User: Which surface of the iron-sulfur cluster assembly protein CyaY from Azotobacter vinelandii are we covering with this antibody Fv?

Target: MSLTEARFHELIDDLQQNVEDVFEDSDLDVDLENSAGVLSVRFENGSQLILSRQEPLRQLWLAARSGGFHFDYDEAGGRWICDASGDSLGELLARVTLEQIGEELEFPEL

Starting design: VH: QVTLVESGGGVVQPGRSLRLSCAFSGFSLSTSGMGVGWIRQAPGKGLEWVAHIYWEDDKYYNPALKSRFTISRDNSKNTLYLQMNSLRAEDTAVYFCARIYYGSDFLFDYWGQGTTVTVSS VL: DIQMTQSPSFLSASVGDRVSITCKASQDIKRYVAWYQQKPGKAPKLLIYYASYLQSGVPDRFSGSGSGTDFTLTISSLQPEDFATYYCQQYYSWPYTFGQGTKLEIK

Structure prediction before any mutation:
């Protein structure tokens, strides 16, 4: 069952706030910017994570050092799932953060 | 304005080495979501992805070429390199340098005009 | 490696025509297909990514469709500047590979 437009934006807003909260609660010196529905996380070493929404497909897109990842929302599991690998957004964010800055962070079910 | 300019092509004998350079401007490879890479096109043939490097110096190679080709960069000069060793006739191609950009789903959005490598005995 | 097979290899058409070029992947690649345009003596230009998204600055007469193994590039009304060679490319699994190309010529 496809998401309504309103539901999709609500879910993206929520996940972006959760991601911001994880970084805000950390000891890390990061620059967070949310503009036009795109969340950018810039680390002290100059690397970034970029979370954007693709409304026509009802997808979240994550740009990380290792590449671009595209997520569909799994209503049954309440999580965003990568269409290529089957990883959850939370698992991928933890992995790419570790790869990019060497820090182990925990993300909620996303 | 993004530009990429390749150089270092030429005619070489099989078994020799050649180093290609790509000078780029209008972006920084230190910016997250950026990369640069090499794509080649043999005469009258299609395109082949050779290698690329991301802003964190992560490198990816076409497995068929990995043993002979090395990608590297010099950020102080905004320059990308391709070291090609043990060259073979099938390496004859135009070699393009191109930018990888997250906003184009990590695909090549800007290309140089290419430099020609000819390997002939 | 994933093979990409384009059809046709050669296409002759007139200005104003609607044309379609197809690309078949040797395995399921989801939507991880890009399309490039290349004019003689020039570098390729990215047209479409993720099967159907238009790159910035690309006219909306270009469209892409498909998922899984079968993909199509469509030009709804050919313009003189559209006569070129077109390549599909998969980026589902490394190494990324291109189709052999489709040359679109004026009739």

Expert: The site is mostly beta strands, with adjoining loops and a little helix, though the starting Fv has no reliable pose on the target. All structures and binding outcomes here are computed predictions, not measurements. H: and L: mark the binder's heavy and light chains, and target residues have no prefix. Numbering is sequential along each chain, and the parent is the best design so far.

User: Explain what H:W55I+L:Y32W does to binding.

Expert: It leaves predicted binding just as poor. Shrinking this CDR-H2 side chain while enlarging the CDR-L1 ring yields no dependable pose, so the parent stays.

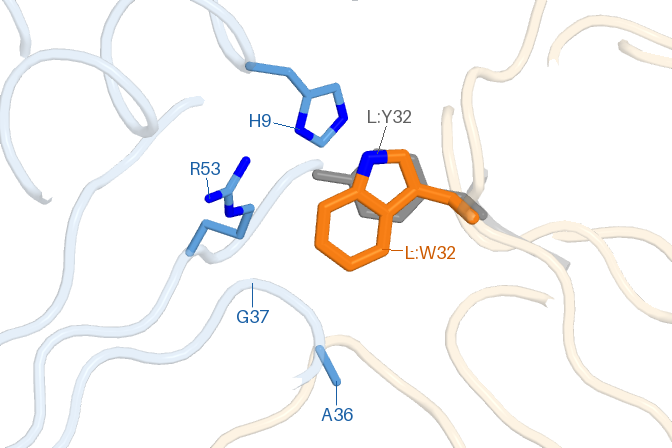
L:Y32W near H9, A36 and R53, with the old binder overlaid on the new pose, the old side chain gray, the new orange and target residues blue. Only one of the repeated predictions is pictured each time, with dashes for its possible hydrogen bonds; only those that persist from model to model count as bonds in the text.

User: How does binding shift, if at all, with H:Y102F+L:K30R?

Expert: It isn't predicted to shift. Removing a CDR-H3 hydroxyl and exchanging positive residues in CDR-L1 leaves the placement uncertain. Neither change is kept.

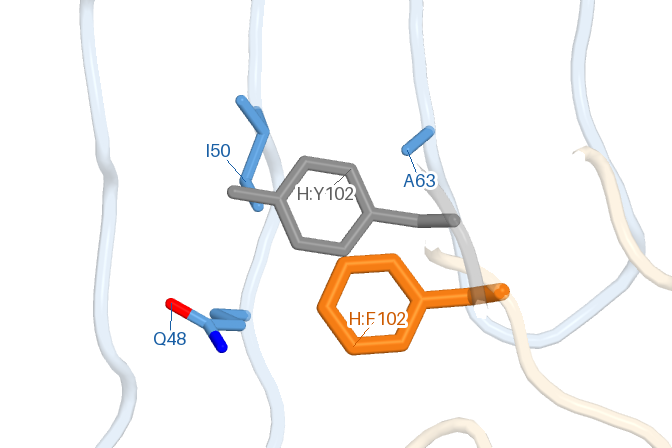
H:Y102F with target residues Q48, I50 and A63.

User: Does H:Y102W+L:W94Y+L:Y96W impair binding?

Expert: No, predicted binding improves greatly, and this becomes the parent. A credible pose appears, with H:W102 resting against I50 and A63. Its broad indole plausibly suits that nonpolar patch. Neither CDR-L3 residue keeps hold of the target, but they may contribute indirectly, so the credit belongs to the combination.

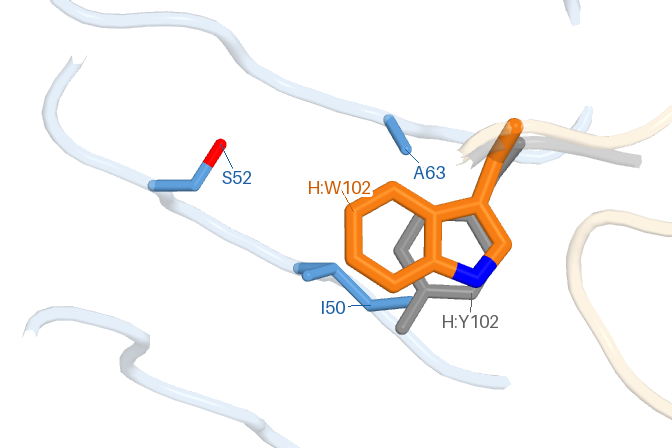
H:Y102W with target residues I50, S52 and A63.

User: I'm thinking about H:S32E+H:M34V+H:S104N. Worth it?

Expert: Probably not; binding is predicted to fall slightly. In CDR-H1, H:E32 retains serine's contact with Q48 and adds a salt bridge to R42, while H:E56 loses its hydrogen bond to S47. The other changed residues make no lasting contact. A new charge pair doesn't guarantee a gain, and the parent stays.

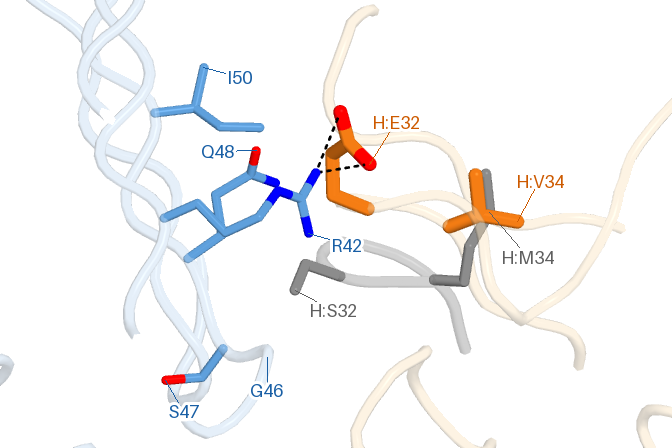
H:S32E+H:M34V with target residues R42, S47 and Q48.

User: Is H:G103S+H:S104N predicted to bind more strongly?

Expert: No, it is predicted to bind slightly more weakly and is dropped. Neither CDR-H3 position engages the target before or after, so contacts don't explain the dip.

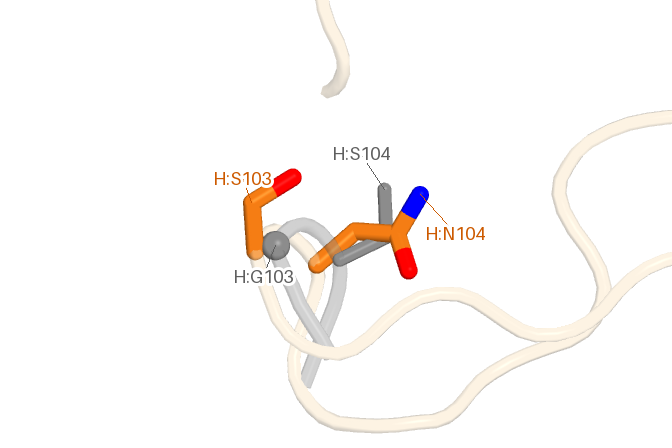
H:G103S+H:S104N, with no target residue close enough to draw.

User: Explain what H:G33A+H:M34V+H:Y101T+H:G103S+H:S104N does.

Expert: It enhances predicted binding, and all five changes carry forward. None of these CDR-H1 and CDR-H3 residues touches the target consistently, before or after. H:S32 even stops packing against Q48, and H:E56 lets go of S47 and R65. Replacing flexible glycines might help shape the loops, but H:G103S is also in the previous, slightly weaker variant, so any such benefit would depend on context.

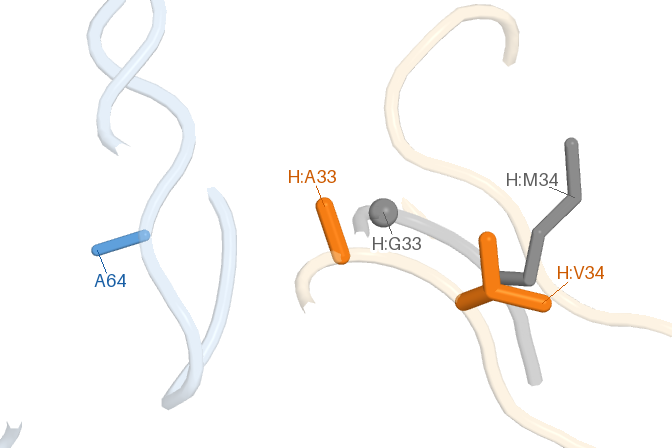
H:G33A+H:M34V with target residue A64.

User: How does binding shift with H:S103Q+L:S93Y+L:Y94T?

Expert: It hardly shifts in the prediction, so the parent stays. These CDR-H3 and CDR-L3 positions have no stable target partner in either version, which may be why they tolerate different sizes.

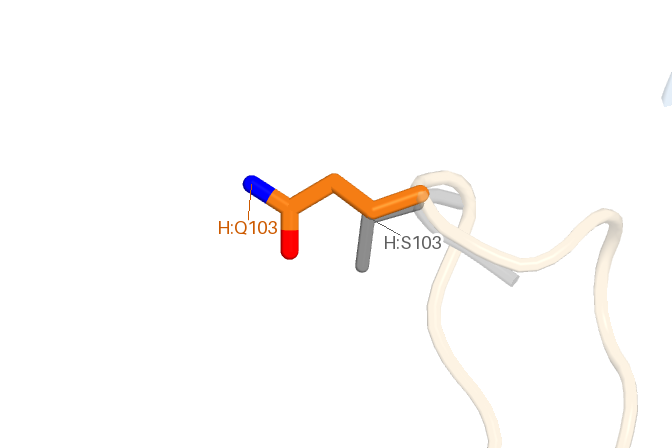
H:S103Q, with no target residue near enough to show.

User: Does H:S32D+H:A64S+H:T101Y impair binding?

Expert: No, predicted binding is left about intact, though the changes aren't kept. The parent's H:S32 lies against S47 and hydrogen-bonds to the Q48 backbone, whereas aspartate only grazes Q48. Those serine contacts therefore seem dispensable here. Framework position H:64 and CDR-H3 position H:101 remain unengaged.

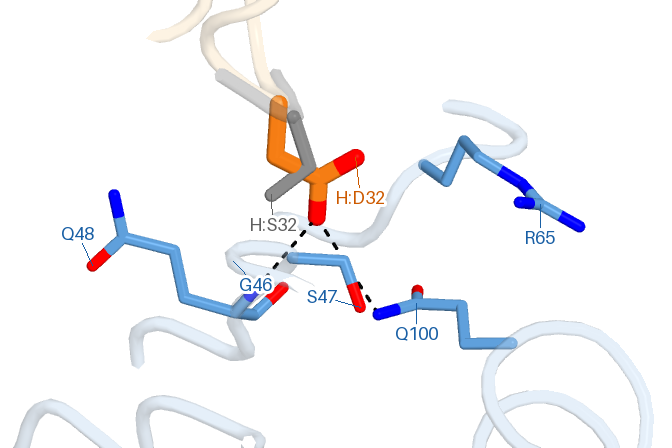
H:S32D with target residues S47, Q48 and R65.

User: What about H:A33V+L:Y53F? Worth it?

Expert: Probably, yes. A gain in binding is predicted, making this the parent. Where alanine has no regular contact, H:V33 reaches I50 and A63, the patch under H:W102. In CDR-L2, L:F53 sits against Q54, L57 and W61 as tyrosine does. Valine's added nonpolar packing is the likelier cause, although this step doesn't isolate it.

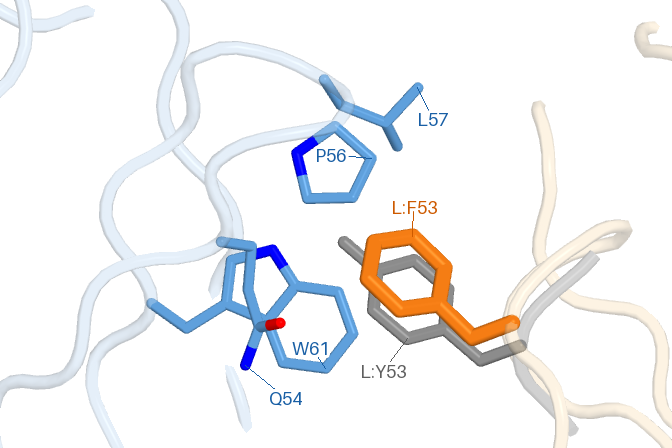
L:Y53F with target residues Q54, L57 and W61.

User: Is H:V33A+H:T101E+L:F53Y predicted to bind more strongly?

Expert: No, weaker binding is predicted, and the parent stays. H:A33 only brushes Q48 and I50, giving up valine's fit against I50 and A63. L:Y53 keeps the ring's partners and adds P56, while H:E101, like threonine, finds none. Lost packing is a reasonable explanation, but the new charge could also matter.

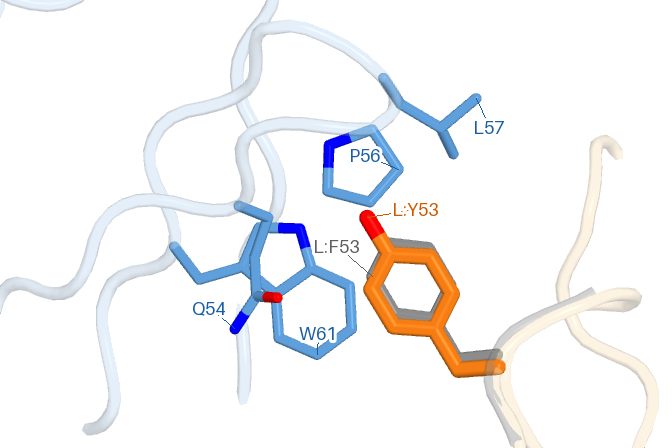
L:F53Y with target residues Q54, P56, L57 and W61.

User: Explain what H:D105K+L:Y50N does.

Expert: It severely impairs predicted binding and is rejected. In the parent, H:D105 of CDR-H3 lies against W61 and H70, hydrogen-bonding to the histidine. L:Y50 of CDR-L2 spans L57, Q59, W61 and H70, with hydrogen bonds to Q59 and D83. Afterward, no trustworthy pose remains. Reversing a charge and removing a ring probably disrupts this shared network, though their effects can't be separated.

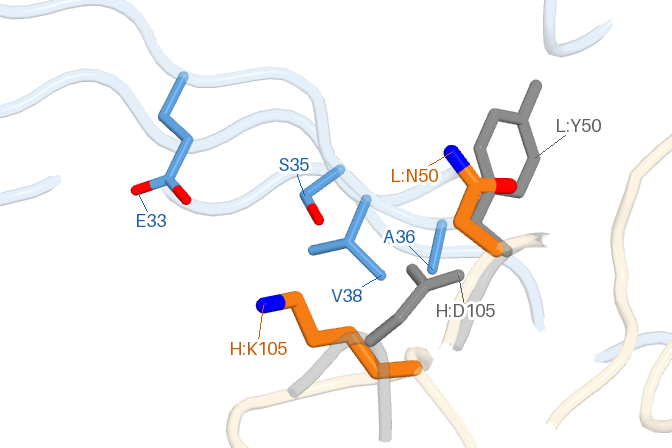
H:D105K+L:Y50N near E33, S35, A36 and V38, with the old binder overlaid on the new pose.

User: How does binding shift with H:S103Q+L:F53Y+L:Y94T?

Expert: No real shift is expected, so the parent stays. L:Y53 again adds P56, and the other two positions remain free. Elsewhere, H:E56 gains contact with R65 as H:W55 loses it, and H:V33 slips off I50. Either ring seems acceptable at L:53, which points toward valine as the source of the H:A33V+L:Y53F gain, although its I50 contact appears not to be essential.

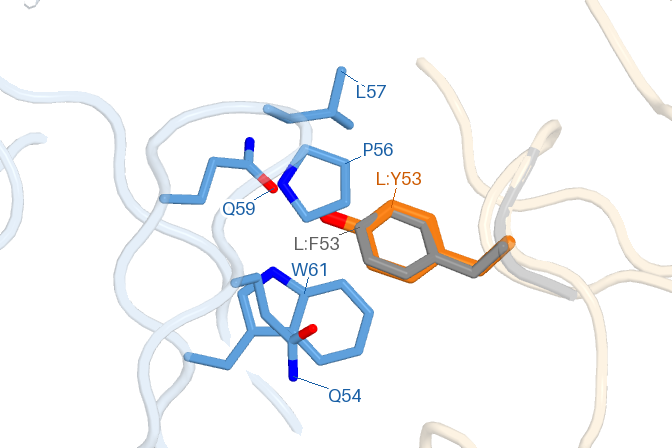
L:F53Y with target residues Q54, P56, L57, Q59 and W61.

User: Does H:W102F+H:D105T impair binding?

Expert: Yes, predicted binding drops sharply, and both changes are discarded. The parent holds I50 and A63 through H:W102, and W61 and H70 through H:D105, but the variant can't be placed reliably. A smaller ring may cover too little, and threonine may not reproduce aspartate's hydrogen bond. Either or both could be responsible.

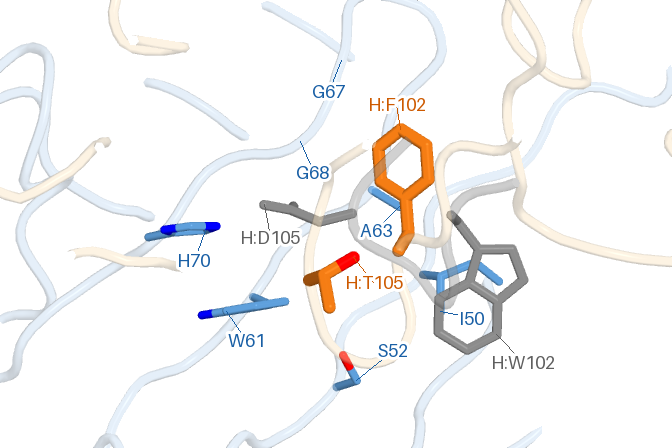
H:W102F+H:D105T with target residues I50, W61, A63 and H70.

User: I'm considering H:W55Y+H:S103Q+L:Y94T. Worth it?

Expert: Not for binding; little difference is expected, and the parent stays. H:W55 covers N45, G46, S47 and R65. Tyrosine keeps G46 and S47 and hydrogen-bonds to the N45 backbone, perhaps offsetting the loss of R65. The other two positions still lack steady partners.

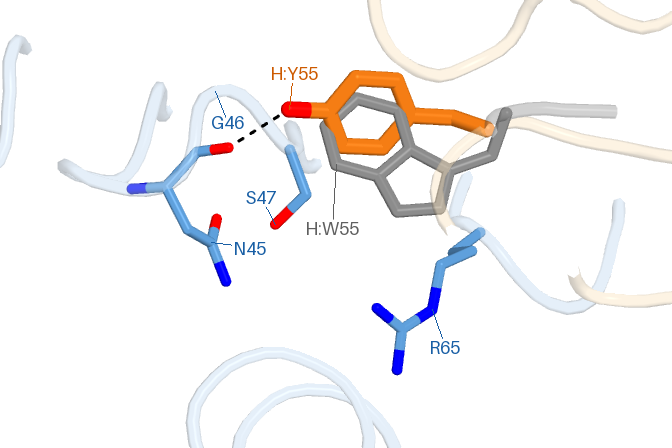
H:W55Y with target residues N45, G46, S47 and R65.

User: Which design comes out best?

Expert: The one from the H:A33V+L:Y53F step, which has a confidently modelled interface and far better predicted binding than the start. Altogether it carries H:G33V+H:M34V+H:Y101T+H:Y102W+H:G103S+H:S104N+L:Y53F+L:W94Y+L:Y96W.

Final design: VH: QVTLVESGGGVVQPGRSLRLSCAFSGFSLSTSVVGVGWIRQAPGKGLEWVAHIYWEDDKYYNPALKSRFTISRDNSKNTLYLQMNSLRAEDTAVYFCARITWSNDFLFDYWGQGTTVTVSS VL: DIQMTQSPSFLSASVGDRVSITCKASQDIKRYVAWYQQKPGKAPKLLIYYASFLQSGVPDRFSGSGSGTDFTLTISSLQPEDFATYYCQQYYSYPWTFGQGTKLEIK

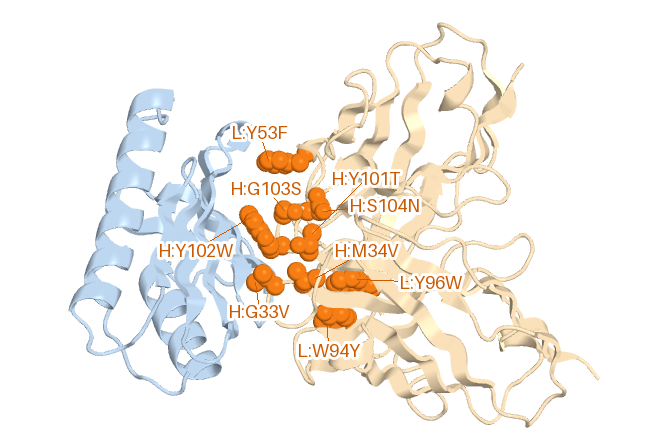
The final complex, with the target pale blue, the binder pale orange and side chains that differ from the start as orange spheres.

User: What does this target want from a binder?

Expert: The predictions favor nonpolar bulk over I50 and A63: tryptophan at H:102 and valine at H:33, with H:F106 covering A63, G67 and G68. Around W61 and H70, they favor side chains that both pack and hydrogen-bond, namely H:D105 and L:Y50, joined by L:Y32 bonding to H70 and D83. L:Y49 and either phenylalanine or tyrosine at L:53 add aromatic contact with W61, and L:R31 touches L57.

Near G46 and S47, tryptophan or tyrosine serves at H:55, while H:S32 bonds to the Q48 backbone and H:D58 forms a salt bridge with R65.

The predictions argue against shrinking H:V33, and strongly against replacing H:D105 together with H:W102 or L:Y50. Variants with an acid at H:32 show no advantage. Loop changes away from the target are best judged in combination, since contacts alone don't anticipate their effects.